The target was a bacterial transcriptional regulator of the ModE family. Its site was a mostly helical surface of hydrophobic and charged side chains, bordered by a strand and an N-terminal loop.

Target sequence: MRCEIRLLLYDPAGRPFMGVGTLWLLQRIDALASVRQAALDMEMSYPKALRMIQQLENQLGQPVVVRTRGGRAHGGAVLTPFGRGFVEGYIQLIHELQDTADARISGFIRPPG

The binder was a 124-residue nanobody, which began as: QVQLVESGGGLVQPGGSLRLSCAASGFTFTFLGAGWFRQDPGKEREFVAALLNSDSYTAYADSVKGRFTISRDNAKNTLYLQMNNPKPEDTAVYYCARFNGFIYYFSESSADYWGQGTQVTVSS

Backbone model:
């Protein structure tokens, strides 16, 4: 048996500002070098993608995405060094939590047959 | 436009080795996961191996663990499957796939882009 961990980060007002949707968006920005292309690839509107990025950056107090020199006219972008570090840390934390959950859950449910 | 092109398939003898390549264009492999699936005629595609995120997280089907190794070359934007000690049951069409995000489950629905496939035949 395996469980799946979904990590949500909340601001002090109790609003989520980081989760799987924002993670998937940042991964695509890295892969496609474009916020517009990343949003399109997720069937998400460009304004929504910008709002998600802005909300994350507001809470972290650091830029996560920056426009690239020579990118496409309206959407050339990369993750900042801080942004790359944040994504890597978030993924690593989820993996560590997932491993812990998998190990612990078998201790209080029946082993799979 | 996202494209995946497999190469390196062919005939190999049991106990030999073969390396499959998957050249990607229209995206980079860095944080997006990618992997290999295989299919026998008349059967479902089955998971073989995955490389998730930047470098540390690999997964393998039990049937290939210890024999196959997934890797990538970021400079060439190319994913590899090194097939050592292949067995007749490894005969299949091998597909490269891009995963649709950070995932723990590896099925056909986990991938949003596929290559055309390359045939691997393990003789004798």

Residues are numbered sequentially along each chain, not by an antibody scheme. Every structure and binding effect described here was computed, not measured.

## Mutant 1: N100F

With N100F in CDR3, the binder ended up with worse predicted binding than the starting design, which remained the running best. Neither could be placed reliably on the target, so no contact explained the cost of the aromatic ring.

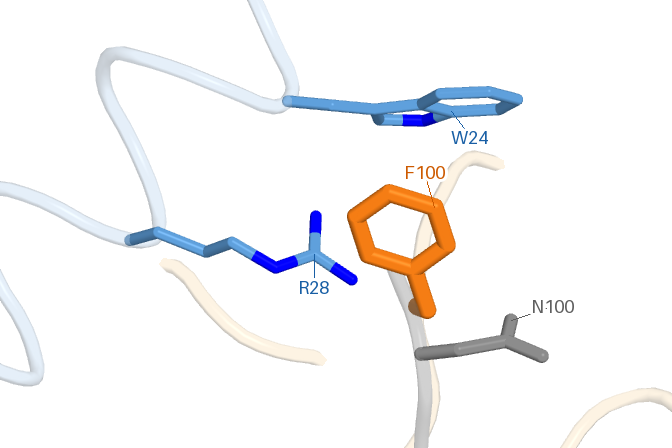
N100F near target W24 and R28, with the old side chain gray, the new one orange and target residues blue. Dashes in these pictures mark polar contacts in a single prediction; a bond that most other predictions lack is treated as absent in the text.

## Mutant 2: F27S+T30I+F31S+Y104W

The F27S+T30I+F31S+Y104W mutant was predicted to engage the target less strongly than the running best. It removed two aromatic rings from CDR1 and enlarged one in CDR3, but its placement remained uncertain and the loss unexplained.

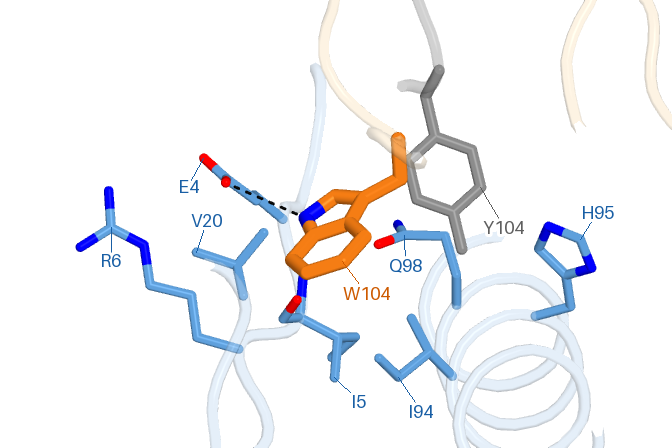
Y104W among target E4, I5, I94, H95 and Q98.

## Mutant 3: T30G

T30G was expected to improve binding greatly, and it became the running best. The binder now had a well-defined position, although the new glycine only grazed target D30. Removing a branched side chain may have let CDR1 bend into a shape that seated its other residues.

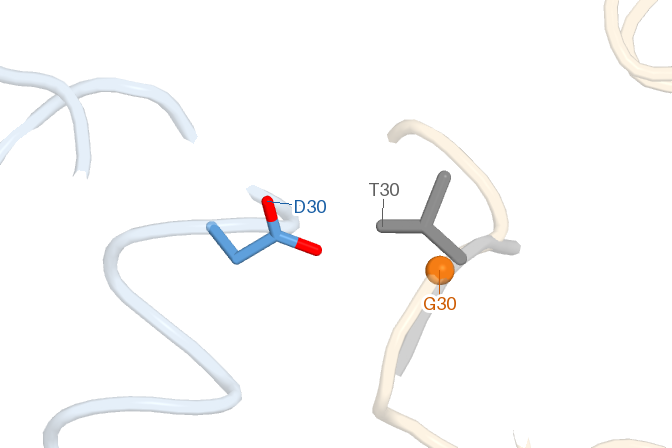
T30G beside target D30.

## Mutant 4: F31L+Y104G+F106Y

The computed effect of F31L+Y104G+F106Y was improved engagement, and all three swaps were carried forward. Binder L31 kept the backbone hydrogen bonds to target Q27 and D30 but, being smaller, no longer reached target L79 or I91.

In CDR3, G104 gave up the tyrosine's contacts with target E4 and I5 for a backbone hydrogen bond to target R2, which binder Y106 also brushed. Binder G101 gained a backbone hydrogen bond to target W24. The loop may have settled more comfortably, though no single swap could be credited.

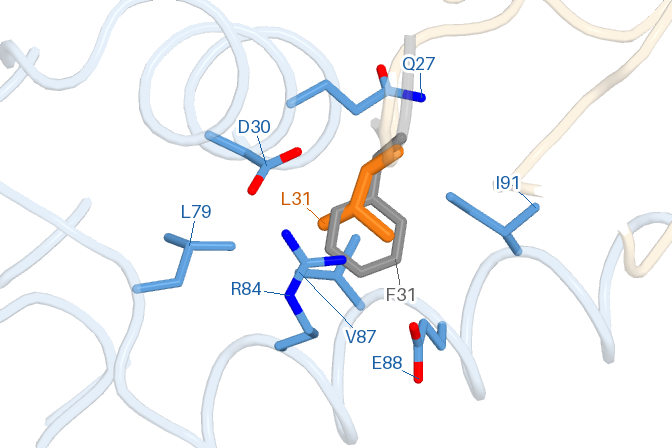
F31L among target Q27, D30, R84, V87 and E88.

## Mutant 5: G30T+I103M

According to the prediction, G30T+I103M bound far worse than the running best, even though the restored threonine hydrogen-bonded to target D30. Binder residue 103 left target I94 and H95 for W24. The earlier benefit of glycine suggested that threonine contributed to the loss, but the methionine may have too.

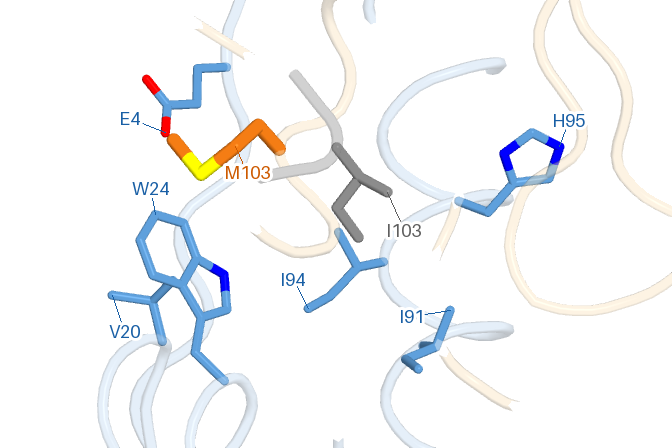
I103M with target W24, I91, I94 and H95.

## Mutant 6: L32D+L52I+G104P

As for L32D+L52I+G104P, predicted binding ended up far worse, and the binder lost its defined position. Binder L32 had rested against target Q27, L52 against target H95, and G104 had bonded through its backbone to target R2. A charge at a packed position or a proline lacking the backbone NH could each have been disruptive.

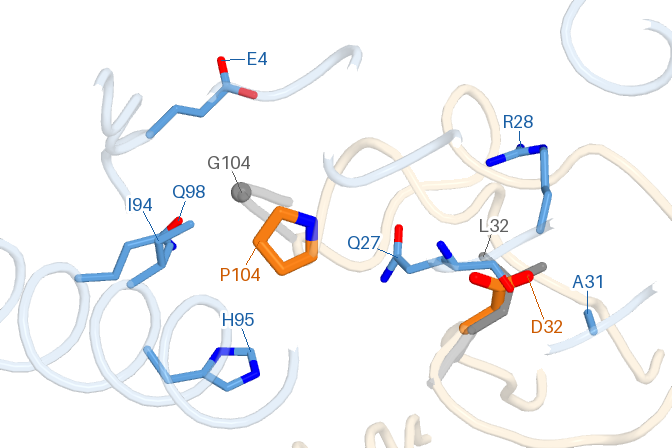
G104P and L32D overlaid on the earlier design's pose, near target E4, Q27, A31 and Q98.

## Mutant 7: N100R+Y105R

The N100R+Y105R mutant was modelled as engaging the target about as strongly as the running best, and was not kept. Binder R100, like the asparagine, lay against target W24 and made a backbone hydrogen bond to target R28.

Where Y105 had only skimmed target E4, R105 bonded to the backbone of target C3, contacted target Q98 and formed a salt bridge with target D102. The binder also shifted, losing contacts including that of its L52 with target H95.

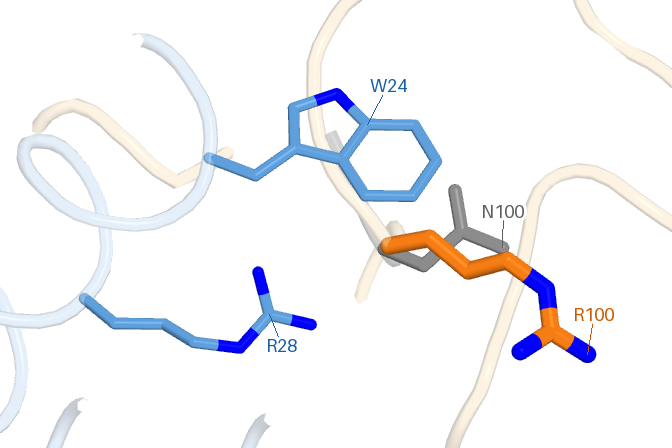
N100R beside target W24 and R28.

## Mutant 8: N100R

N100R alone was expected to weaken binding. Its own contacts were unchanged, but its neighbors rearranged: binder G101 lost its bond to target W24, and I103 left target I94. By comparison, Y105R had probably offset a cost of N100R in the previous mutant.

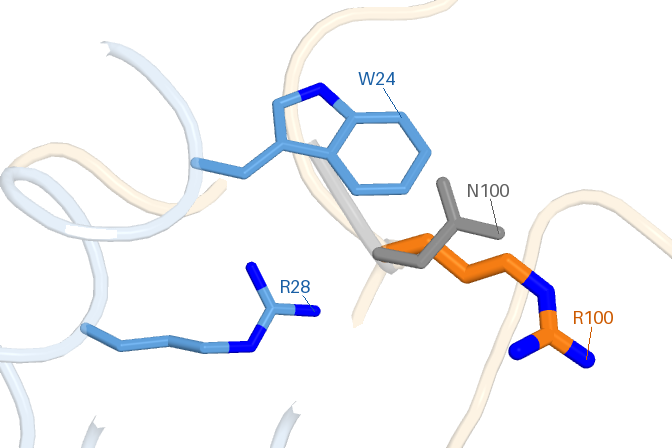
N100R as a lone swap, with target W24 and R28.

## Mutant 9: L52D+S54G+N100R+F102P

For L52D+S54G+N100R+F102P, computed engagement improved, and the mutant became the running best. In CDR2, D52 added a hydrogen bond to target H95 that leucine's side chain could not make, N53 bonded to the backbone of target E88, and G54 made no lasting contact.

Binder P102 exchanged the phenylalanine's contacts with target E4 and W24 for the hydrophobic target residues L23, I91 and I94, plausible partners for a compact nonpolar ring. Since N100R alone had been unfavorable, the gain probably depended on the other swaps.

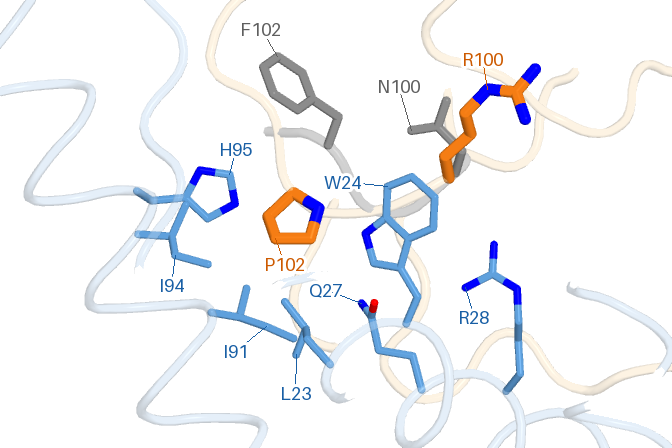
F102P and N100R near target L23, W24, R28, I91 and I94, with the old binder overlaid on the new pose.

## Mutant 10: F27I+G101K

The prediction had F27I+G101K binding far worse than the running best, with no dependable placement. Binder F27 had covered target A31 and L32, while G101 had sat close to target W24 and Q27. Lysine may have lacked room there, or isoleucine may have been a poor substitute for the flat ring.

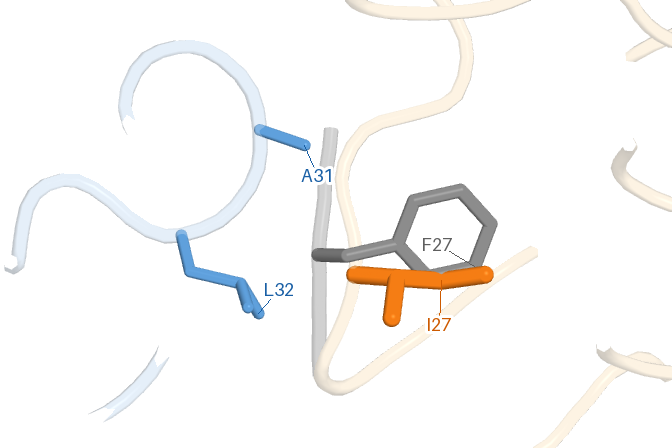
F27I overlaid on the earlier design's pose, beside target A31 and L32.

## Mutant 11: F27G+L32I+N53L+Y105R

With F27G+L32I+N53L+Y105R, the binder ended up worse in predicted binding. G27 kept only a trace of the contact with target A31 and L32, and binder I32 lost target A31. L53 traded a hydrogen bond for broader contact with target E88, I91 and Q92. R105 merely brushed target R2, without its earlier salt bridge. Thinner packing around target A31 was one plausible cause.

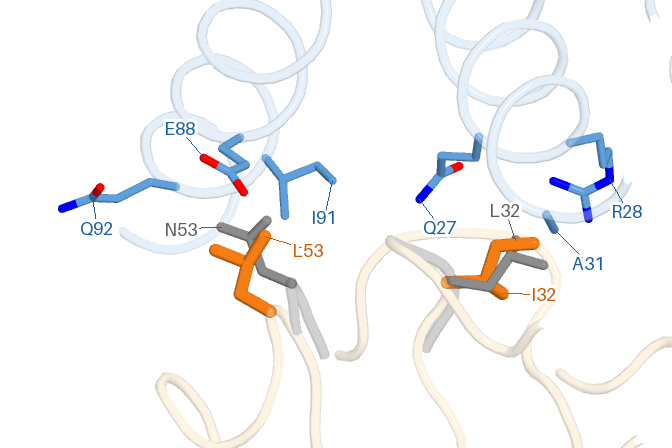
N53L and L32I with target Q27, A31, E88, I91 and Q92.

## Mutant 12: F27W+L31I+R98D

The F27W+L31I+R98D mutant was predicted to engage far less strongly than the running best and could not be reliably positioned. Binder R98 had formed a salt bridge with target D41, which aspartate would be expected to repel. The two CDR1 swaps also reshaped packed side chains, so the blame could not be divided.

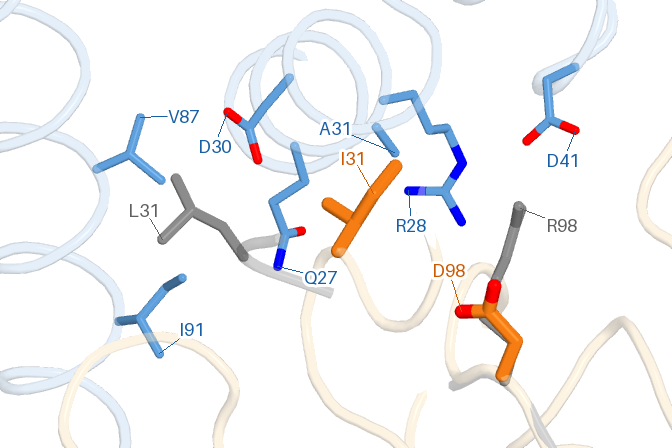
L31I and R98D overlaid on the earlier design's pose, near target R28, D30, D41 and V87.

## Mutant 13: F27R

F27R was expected to weaken binding severely, and it left the binder's placement unresolved. This lone swap put a charged, flexible side chain where a ring had met target A31 and L32, suggesting that this patch needed a nonpolar partner.

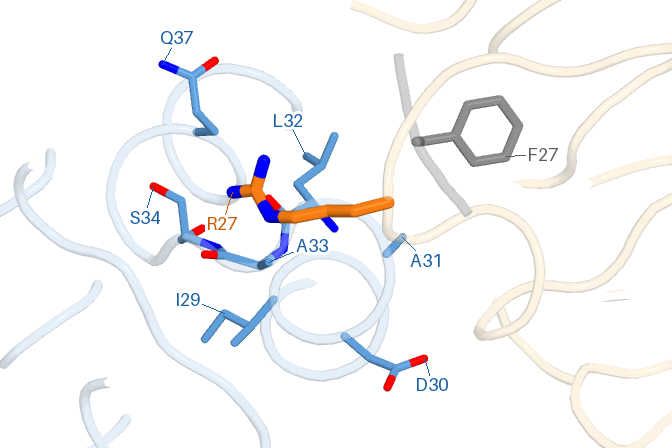
F27R overlaid on the earlier design's pose, around target A31, L32 and Q37.

## Mutant 14: R98Q+Y113F

The computed effect of R98Q+Y113F was sharply reduced engagement. Both CDR3 swaps removed a bond to target D41: glutamine lacked the charge for the salt bridge, and phenylalanine lacked the hydroxyl for the hydrogen bond. Together those bonds apparently outweighed any relief from removing binder R98's positive charge near target R28.

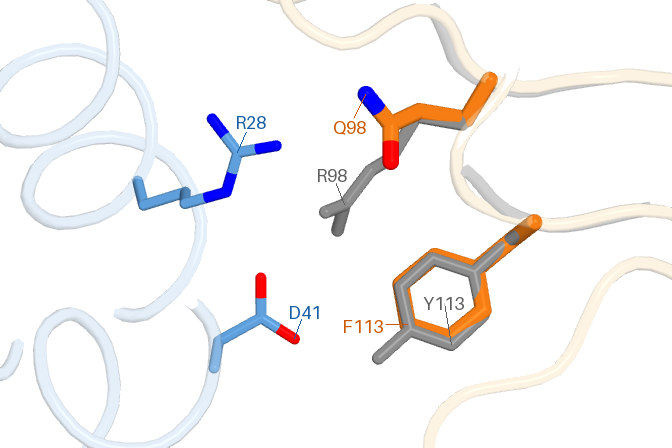
R98Q and Y113F with target R28 and D41.

## Mutant 15: L31E

According to the prediction, L31E bound far worse than the running best, and no clear arrangement emerged. The leucine had nestled among target D30, R84, V87 and E88. Glutamate probably suffered from both partial burial and the two acidic neighbors.

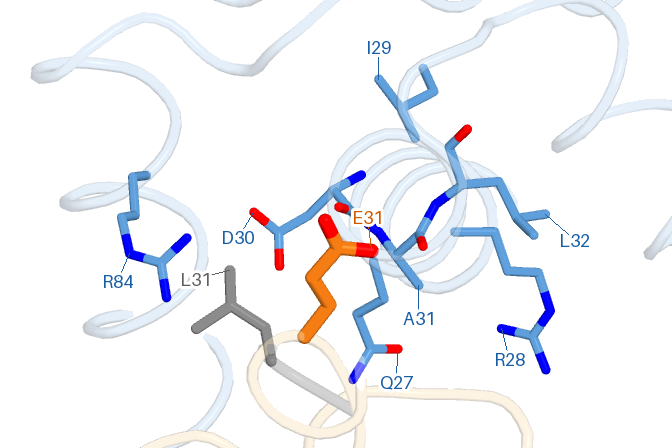
L31E overlaid on the earlier design's pose, near target Q27, D30 and R84.

## Mutant 16: T28D+G30F+S56G+Y57W

As for T28D+G30F+S56G+Y57W, modelled binding ended up far worse, without a trustworthy placement. Binder T28 had shared a backbone hydrogen bond with target A31, S56 had grazed target Q92, and Y57 had leaned on target H95. Losing glycine 30 was a likely contributor, given the earlier results, but was not isolated here.

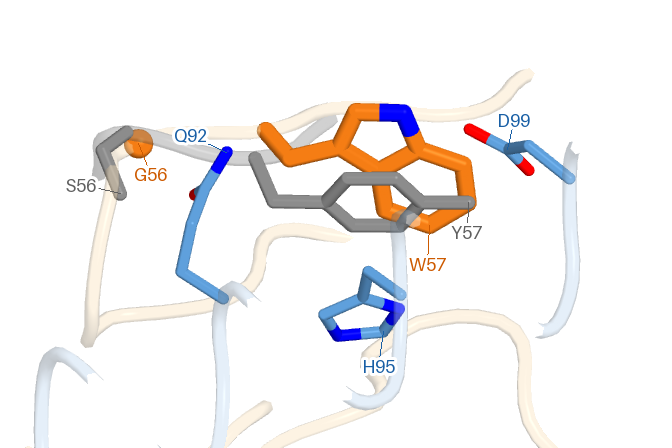
Y57W and S56G overlaid on the earlier design's pose, beside target Q92, H95 and D99.

## Mutant 17: N53W+G104Q

The N53W+G104Q mutant was predicted to engage more strongly than the running best, and replaced it. Where glycine had made only glancing contacts, binder Q104 lay against target E4, I5, I94 and Q98. Its side chain hydrogen-bonded to the backbone of target I5, and its backbone to target R2 and Q98.

W53 lost the asparagine's bond to target E88 and made no steady contact. Binder D55 gained contact with target I91 and Q92, while D52 lost its hydrogen bond to target H95. Glutamine's reach and polar tip offered the likelier explanation, though neither swap was tested alone.

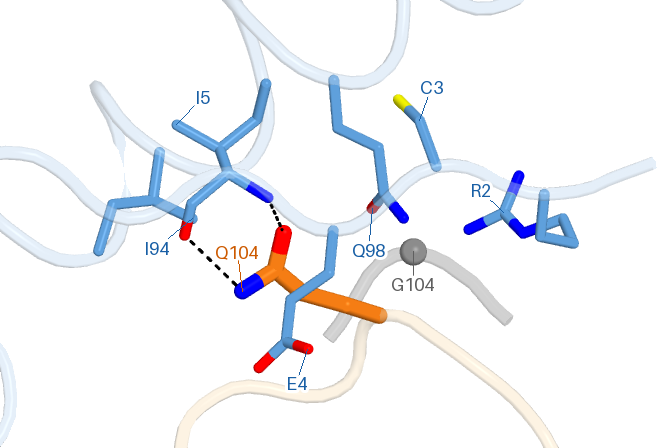
G104Q among target R2, E4, I5, I94 and Q98.

## Mutant 18: L31I+G54S

Under L31I+G54S, computed engagement fell below that of the running best. Binder I31 gained packing against target Q27 but lost target R84, as did the backbone of binder G30. S54 reached target I91 while binder D55 withdrew from it. Branching next to the backbone may have suited position 31 poorly, although the serine could also have been responsible.

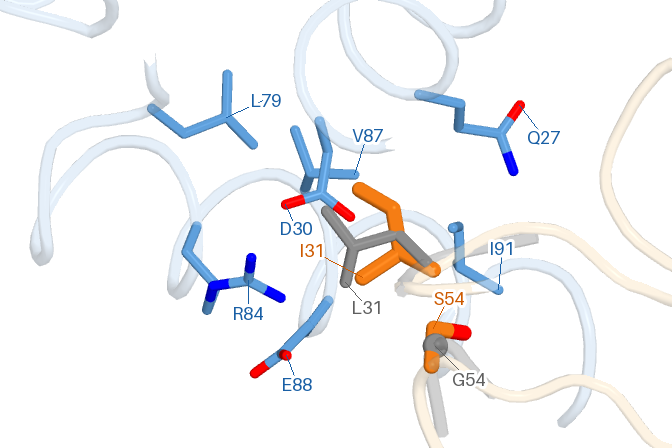
L31I and G54S with target Q27, D30, R84, V87 and I91.

## Mutant 19: D52Y+R98P+Y105P

In the prediction, D52Y+R98P+Y105P bound far worse than the running best. Binder Y52 still met target H95, but P98 lost the salt bridge to target D41 and P105 lost contact with target E4. Two added prolines may also have distorted CDR3.

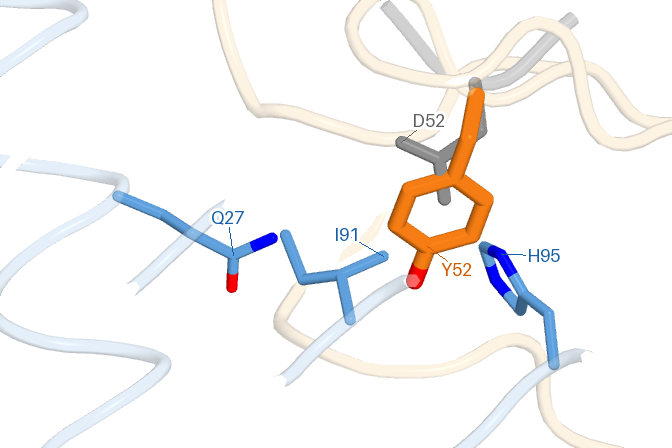
D52Y near target Q27, I91 and H95.

## The final design and what the target wants

The best design was mutant 17, predicted to bind far better than the start and modelled with a confident interface. It carried T30G+F31L+L52D+N53W+S54G+N100R+F102P+Y104Q+F106Y.

Final sequence: QVQLVESGGGLVQPGGSLRLSCAASGFTFGLLGAGWFRQDPGKEREFVAALDWGDSYTAYADSVKGRFTISRDNAKNTLYLQMNNPKPEDTAVYYCARFRGPIQYYSESSADYWGQGTQVTVSS

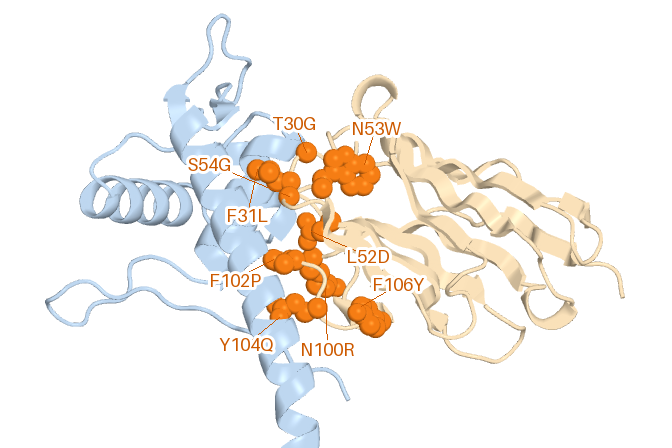
The final complex, with the target pale blue, the binder pale orange and side chains that differ from the start as orange spheres.

In CDR1, the predictions favored glycine at 30, phenylalanine at 27 over target A31, and leucine at 31 against target D30, R84, V87 and E88. These positions had the clearest support, since a lone swap at each had a large effect. Binder T28 and L32 added a backbone bond and packing at target A31.

In CDR3, they favored a positive charge at 98 and a tyrosine hydroxyl at 113, both facing target D41. A compact nonpolar proline at 102 met target L23, I91 and I94, and glutamine at 104 bridged the target's N-terminal loop and the helix bearing I94 and Q98. In CDR2, D52, D55 and Y57 gathered around target H95. These preferences rested on grouped swaps and modelled contacts, and retained residues such as binder W53 and R100 had no demonstrated benefit of their own.

The predictions argued against arginine at 27, glutamate at 31, larger side chains at 30, and removing the binder's bonds to target D41. Proline appeared to depend on position: it accompanied a gain at 102, but large losses at 98, 104 and 105.